Side-chain substitutions in a minibinder against the sulfur carrier protein CysO

A surface made largely of loops and strands poses a mixed chemical problem: it exposes backbone groups able to form hydrogen bonds right beside hydrophobic side chains. An 81-residue helical minibinder faces such a site on the sulfur carrier protein CysO from Thermaceae. All structures and changes in binding described here are computed, and none has been checked by experiment.

Target sequence: MPKVNLYATFRDLTGASQVEVRGRTVGEALKDLVARYPALGAELFEGEELLERVSVFLEGRDVRYLEGLATPLEEGATLDLFPPVAGGGSLGGEFGALPPWLFEAYLRSWGGEKEAEGVFRLPGARVRFAEAPPLEVGSLRIPRLRVEVEGEEAEAWWGRIALAASRGGG

Starting binder: MRRRRREEEEAMIKILEALIKNFYEMDNDDIIEVMRYVIVELFDDSEEEIDKLIDYFRQLGKDQLLVVLEILLKKAKRRAQ

Predicted complex (target, then binder):
């Protein structure tokens, strides 16, 4: 069965980080997800169309560059769902277990160049990051990194950053 | 009593060090199960807090899981001092 990983506010709305779903296409899988978690309906769709700012990745590839909701799913496929970025026109969020040195390694592997501490230039975008308050659960304090992206290609880079920062570089 | 506790802490540290040495050869689920065992043995976290941590670890990619594993090792070593 395909699996859907939920991030940020989608986790809060469902209480789940991963959900197994049914469907032969991305669209079918997401509708099955919404049938189980109705609160996601208005967060994912406007009518029959996926909200423009919601990011859906199939095995690390943005479905908007594939066949969209009609994109076929193989058995065992993994989808990653990211909610819209807050703050009208800027793209940003926080990632756990992501120290600056690891994020810089990702940025450099993508052709990024350091402009200043916590600031990198990518083709068509600028990325800013700083340590955020840690996630504290039980006895552990897990560092977080706040990341913001701006520029003509910010949306594309945001998707790639969010995927790498949540699943490791690759 | 106190000596047995110390030996248990040292054993947990060695387990975590072995996880780090073999990290990229091991499946994430197996690593996480061992991490859960260590957390249960060393810390007074509630079952609910432990479940939240384990669920969080399962969401992490390989690199991020290693970061958390190193954090856990560092905290285990400080506890043993």
């Amino acid at each position: 069965m395909p699996k859907v990983n939920l991030y940020a506010t989608f986790r809060d709305l469902t209480g789940a980080s991963q959900v197994e779903v049914r469907g032969r296409t991305v669209g079918e899988a997401l509708k099955d997800l919404v049938a189980r978690y109705p609160a996601l309906g208005a967060e994912l769709f406007e009518g029959e169309e996926l909200l423009e700012r919601v990011s859906v990745f199939l095995e690390g590839r943005d479905v908007r560059y594939l066949e969209g909701l009609a994109t076929p799913l193989e058995e065992g496929a993994t989808l990653d769902l990211f909610p819209p970025v807050a703050g009208g026109g800027s793209l940003g969020g926080e990632f756990g277990a992501l120290p600056p040195w690891l994020f810089e390694a990702y940025l450099r592997s993508w052709g990024g160049e350091k402009e200043a501490e916590g600031v990198f230039r990518l083709p068509g975008a600028r990325v800013r990051f700083a340590e955020a308050p840690p996630l504290e659960v039980g006895s552990l304090r897990i560092p977080r990194l706040r990341v913001e992206v701006e520029g003509e290609e910010a949306e594309a880079w945001w998707g790639r950053i969010a995927l790498a920062a949540s699943r490791g570089g690759g | 009593m106190r000596r047995r506790r110390r030996e248990e802490e040292e054993a947990m540290i060695k387990i975590l060090e072995a996880l780090i040495k073999n990290f990229y050869e091991m499946d994430n689920d197996d690593i996480i199960e061992v991490m859960r065992y260590v957390i249960v043995e060393l810390f007074d976290d509630s079952e609910e807090e432990i479940d939240k941590l384990i669920d969080y670890f399962r969401q992490l990619g390989k690199d991020q899981l290693l970061v958390v594993l190193e954090i856990l090792l560092k905290k285990a070593k400080r506890r043993a001092q």

Residues numbered 96 and above are the target's, and those with lower numbers are the binder's. Each round makes one substitution in the working design, the best so far, and is judged against it.

Round 1 makes V67→I in helix 4, where valine lies against the target's A97 and P99. The predicted effect on binding is neutral, and valine stays. Isoleucine keeps these contacts and reaches W101, while binder K52 meets V137, but the added contact apparently brings little.

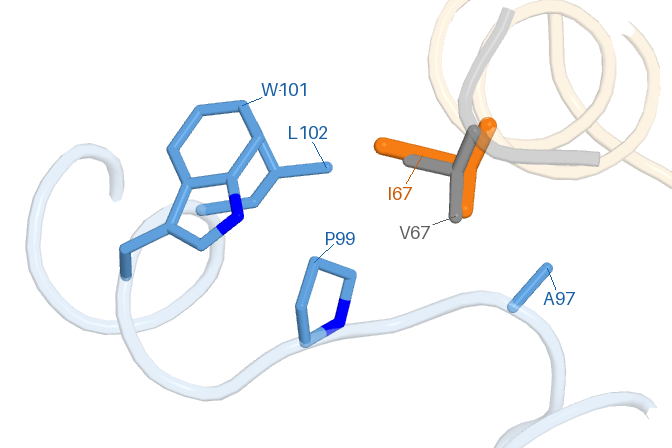
V67→I beside A97, P99, W101 and L102, with the old side chain gray, the new one orange and target residues blue. Here and below, any dashes link polar atoms that lie close in one sampled model; only those that persist from model to model count as bonds in the text.

Round 2 makes G61→N in the loop before helix 4, where glycine forms a backbone hydrogen bond with target S166. Modelled binding is enhanced, and N61 enters the working design. Asparagine hydrogen-bonds to Y106 and the A164 backbone, while binder Q64 gives up Y106 and bonds to the G96 and S166 backbones. The gain probably comes from this rearranged polar network, which a glycine has no side chain to support.

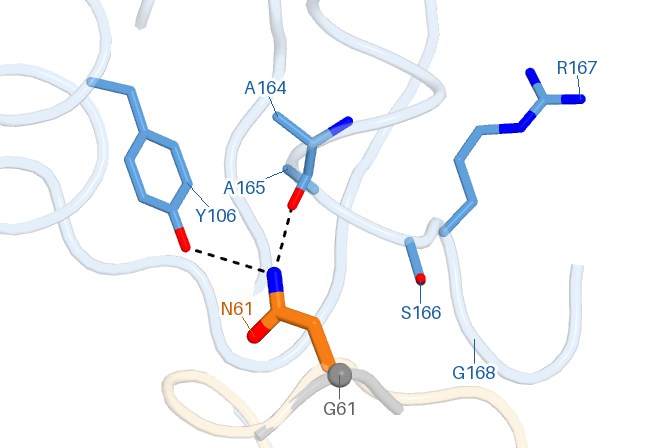
G61→N with target Y106, A164, A165 and S166.

Round 3 makes Q64→M in helix 4, replacing the glutamine that bonds to those backbones and rests on A97 and A165. Per the model, this probably lowers affinity, so it is set aside. Methionine adds contact with L98, L102 and Y106, but the glutamine's hydrogen bonds vanish, as do the N61 bond to Y106 and the contact of binder D63 with L102. Hydrophobic contact seems a poor exchange for polar pairing here.

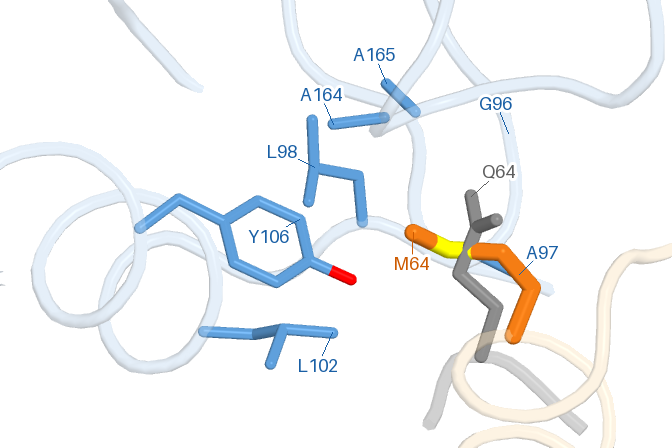
Q64→M with target G96, A97, L98, L102 and Y106.

Round 4 makes L60→Q at a loop position that leans on target A97. The modelled complex appears less stable, and leucine is retained. Glutamine only grazes G96, A97, S166 and G168, suggesting that a polar amide covers the alanine less well.

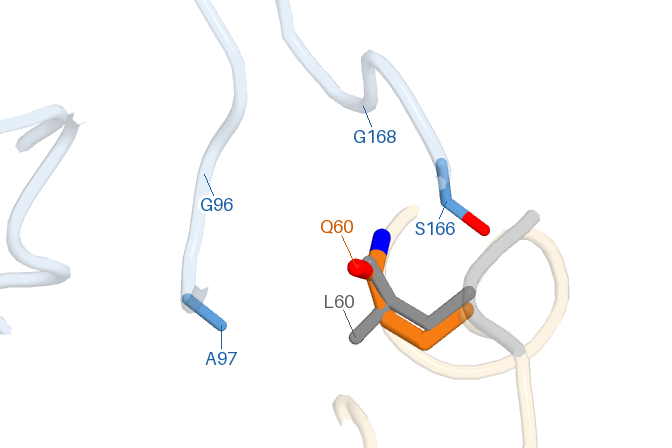
L60→Q with target G96, A97, S166 and G168.

Round 5 makes E49→R in helix 3, where glutamate touches target G138. The computed effect on binding is negative, and E49 stays. Arginine finds no lasting partner, although binder V68 picks up I142. Either the lost contact or the reversed charge could be responsible.

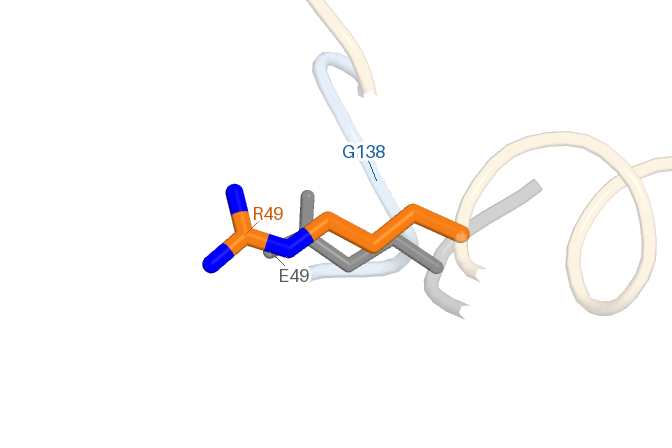
E49→R near target G138.

Round 6 makes D63→N in helix 4, where aspartate contacts target L102 and hydrogen-bonds to Y106. Predicted binding is greatly diminished, and the substitution is dropped. The model can no longer place the binder with confidence. Because asparagine has nearly the same shape, the charged carboxylate, a strong acceptor for a tyrosine hydroxyl, is probably what matters.

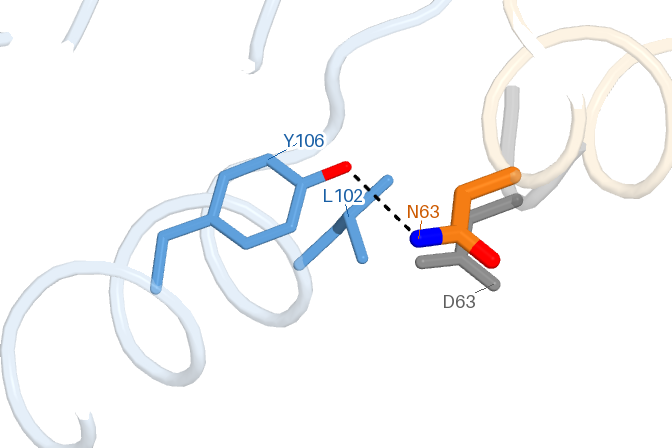
D63→N with target L102 and Y106.

Round 7 makes K75→R in helix 4, where lysine touches target S139 and bonds to its backbone. The model suggests little change in affinity, so lysine remains. Arginine keeps the hydrogen bond and lies against L140, while binder V68 contacts I142. Either long, basic donor seems to serve.

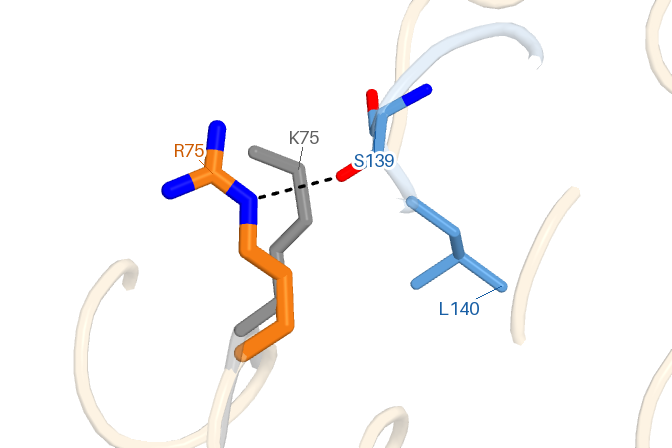
K75→R with target S139 and L140.

Round 8 makes D63→T, again replacing the partner of target L102 and Y106. The computed complex appears far less stable, and aspartate is kept. As with asparagine, no reliable binding arrangement emerges, which strengthens the inference that a neutral polar group cannot stand in for the carboxylate.

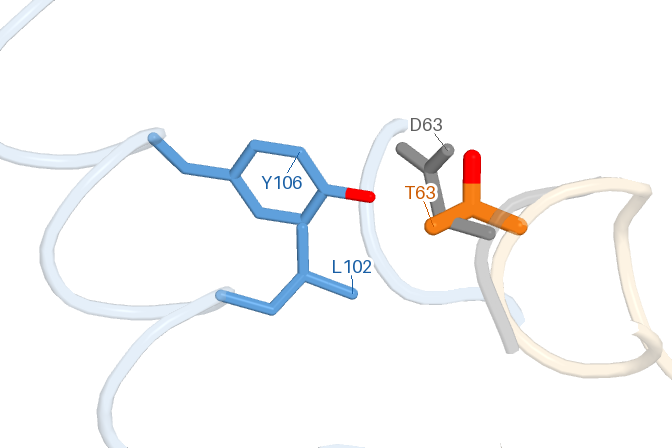
D63→T with target L102 and Y106.

Round 9 makes Q59→N in helix 3. The glutamine bonds to target S166 through its own backbone and also to the G169 backbone. The predicted effect is neutral, and Q59 stays. Asparagine keeps the S166 bond and trades G169 for contact with G168, so side-chain length seems to matter little.

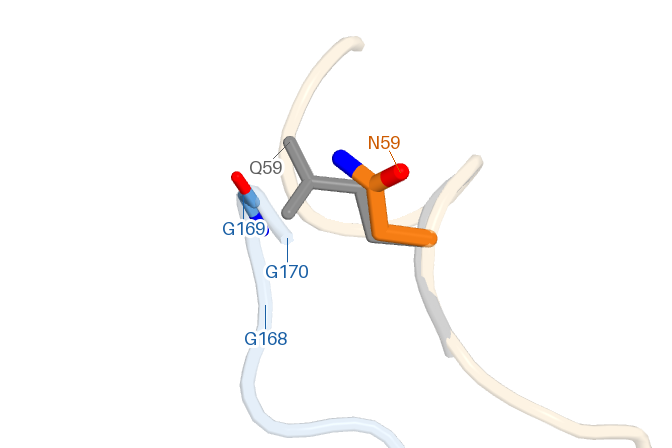
Q59→N with target G168, G169 and G170.

Round 10 makes F43→I at a loop position resting on target S139. Modelled binding is diminished, and phenylalanine is retained. Isoleucine contacts V137 and L140 instead, and binder I71 gains I142. Nearby, binder D45 shifts to V137 and the G138 backbone and loses its hydrogen bonds to S139, a disruption that may outweigh the new packing.

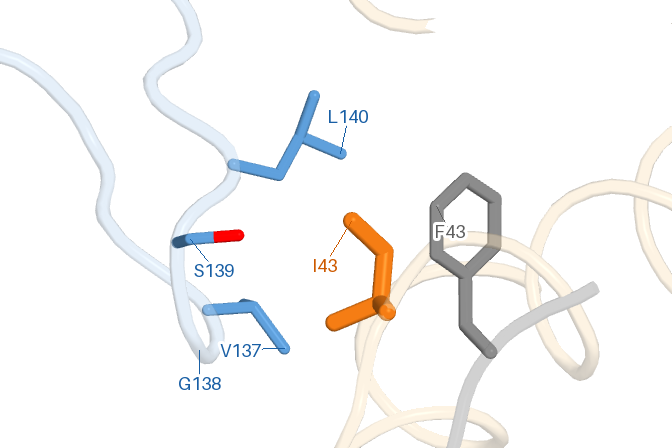
F43→I with target V137, G138, S139 and L140.

Round 11 makes Y56→F in helix 3, where tyrosine lies against target L135, I142 and G168. Per the model, this probably raises affinity, and F56 joins the working design. The ring keeps those neighbors and adds G96 and A97, while binder V68 meets I142 and K75 meets L140. The tyrosine hydroxyl had no evident bonding partner, so removing it plausibly suits this nonpolar patch.

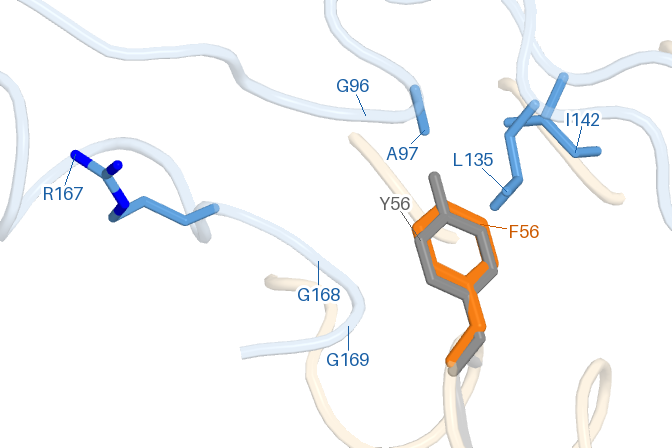
Y56→F with target G96, A97, L135, I142 and G168.

Round 12 makes F56→V, replacing the ring that spans target G96, A97, L135, I142 and G168. The modelled complex appears about as stable, and F56 stays. Valine only brushes L135 and I142, binder V68 loses I142, and Q59 and Q64 lose their bonds to S166. Meanwhile, target R167 gains a salt bridge with binder D29 and hydrogen bonds with the R58 and Q59 backbones, which may offset the losses.

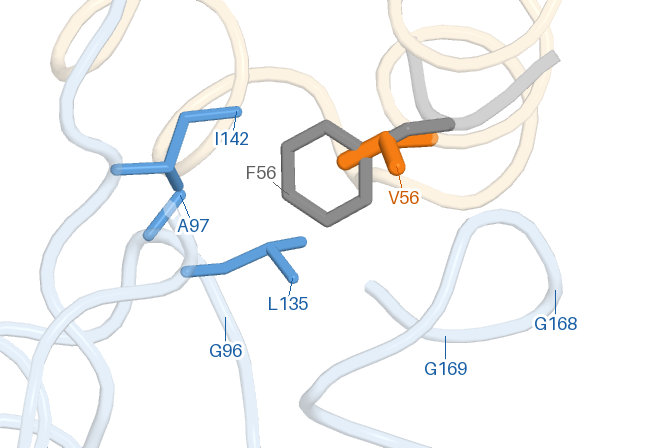
F56→V with target G96, A97, L135 and I142.

Round 13 makes D45→T in the loop where aspartate touches target G138 and S139, bonding to both the backbone and side chain of the serine. The computed effect on binding is negative, so D45 remains. Threonine holds no persistent contact, and binder F43, E49 and F56 lose S139, G138 and A97, respectively. The aspartate likely anchors this edge of the interface.

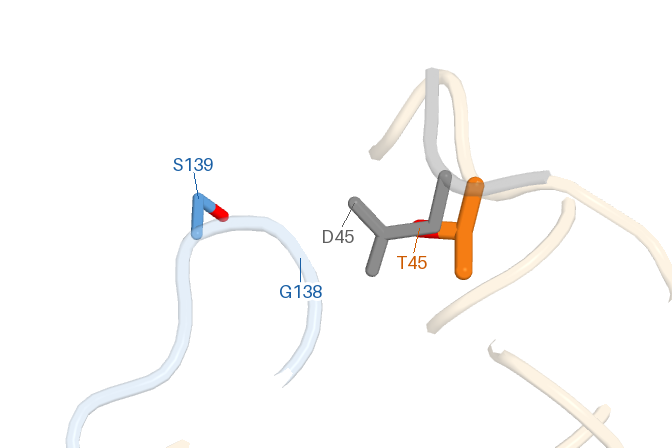
D45→T with target G138 and S139.

Round 14 makes Q64→V, replacing the amide that bonds to the target's G96 and S166 backbones beside A97 and A165. Predicted binding is sharply diminished, and glutamine is kept. The model finds no dependable placement for the binder, plausibly because valine has neither the reach nor the polar groups to make those bonds.

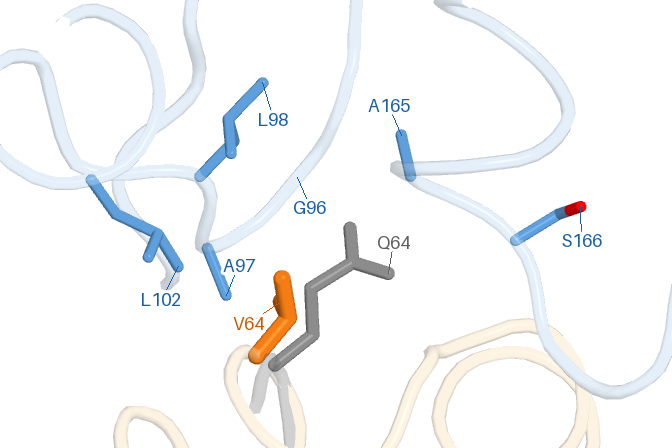
Q64→V with target G96, A97, A165 and S166.

Round 15 makes Q64→L, at the same partner of target G96 and S166. The model points to much lower affinity, and Q64 again stays. Leucine contacts A97, L98 and A165 without hydrogen bonding, while binder F56 loses A97 and G168 and Q59 loses S166. Methionine, valine and leucine all lack the amide, which is the likeliest common cause.

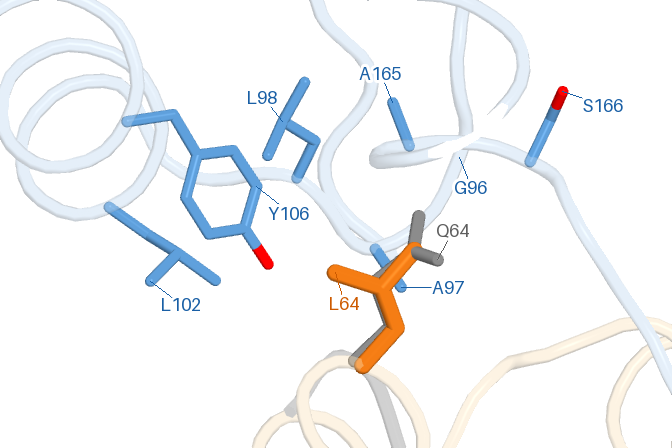
Q64→L with target G96, A97, L98, A165 and S166.

Round 16 makes F57→L in helix 3, where the ring now makes only slight contact with target L140. The computed complex appears similarly stable, and F57 is retained. Leucine has no consistent target contact and binder K75 loses L140, suggesting that these contacts contribute little.

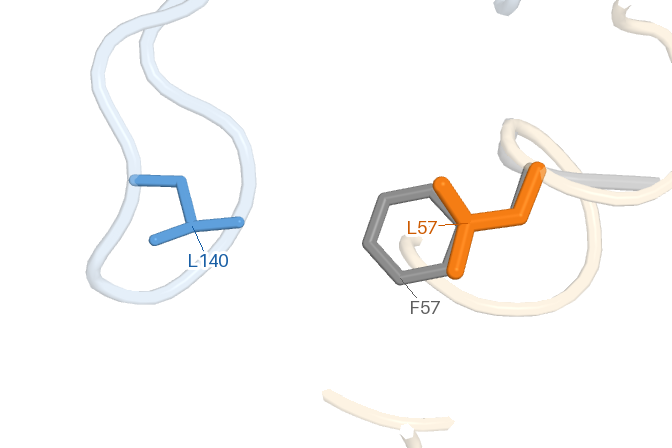
F57→L near target L140.

Round 17 makes N28→Q in helix 2, where asparagine has no regular contact with the target. The predicted effect on binding is positive, and Q28 is adopted. Glutamine itself only skims R167, but that arginine now forms a salt bridge with binder D29 and a backbone hydrogen bond with Q59. The Q59 and Q64 bonds to S166 and the F56 contact with G168 are lost. Any benefit is probably indirect, and the contacts do not fully explain it.

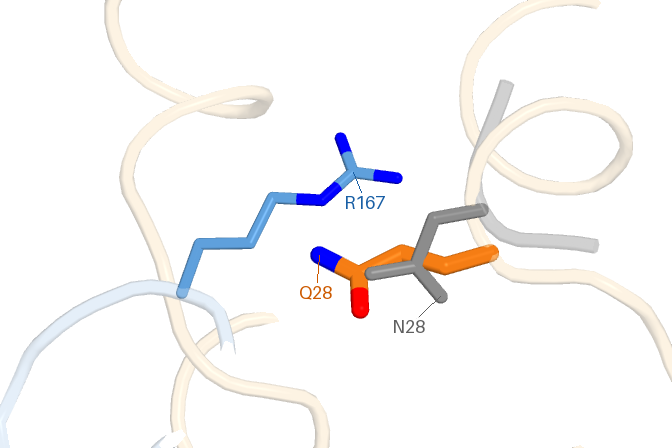
N28→Q near target R167.

The best design overall carries G61→N, Y56→F and N28→Q. It is predicted to bind far better than the starting binder, and its interface is modelled with confidence.

Final binder: MRRRRREEEEAMIKILEALIKNFYEMDQDDIIEVMRYVIVELFDDSEEEIDKLIDFFRQLNKDQLLVVLEILLKKAKRRAQ

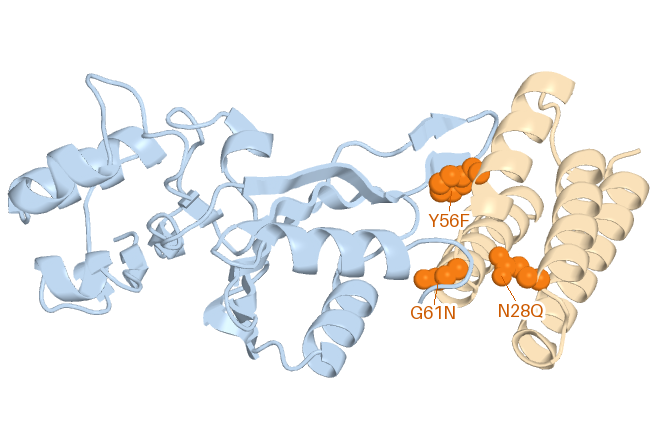
The final complex, with the target pale blue, the binder pale orange and side chains that differ from the start as orange spheres.

The predictions favor a binder with specific polar anchors. D63 offers a carboxylate to target Y106, N61 offers an amide to Y106 and the A164 backbone, and Q64 bonds to the backbone at G96 and, in the final model, A165. At the target's G138–S139 loop, they favor aspartate at binder position 45, supported by F43 and E49, with lysine or arginine at 75. Glutamine is preferred at 28, beside the salt bridge from D29 to target R167.

Nonpolar side chains suit the remaining surface, with L60 on target A97 and phenylalanine preferred to tyrosine at 56, against L135 and I142. Binder L53, V67, V68 and I71 complete the packing, although only position 67 among these is varied. Positions 57, 59 and 67 tolerate the conservative changes tried, as 56 tolerates valine. The predictions argue most strongly against neutral replacements for D63 and hydrophobic replacements for Q64, and also against threonine at 45, isoleucine at 43, arginine at 49 and glutamine at 60.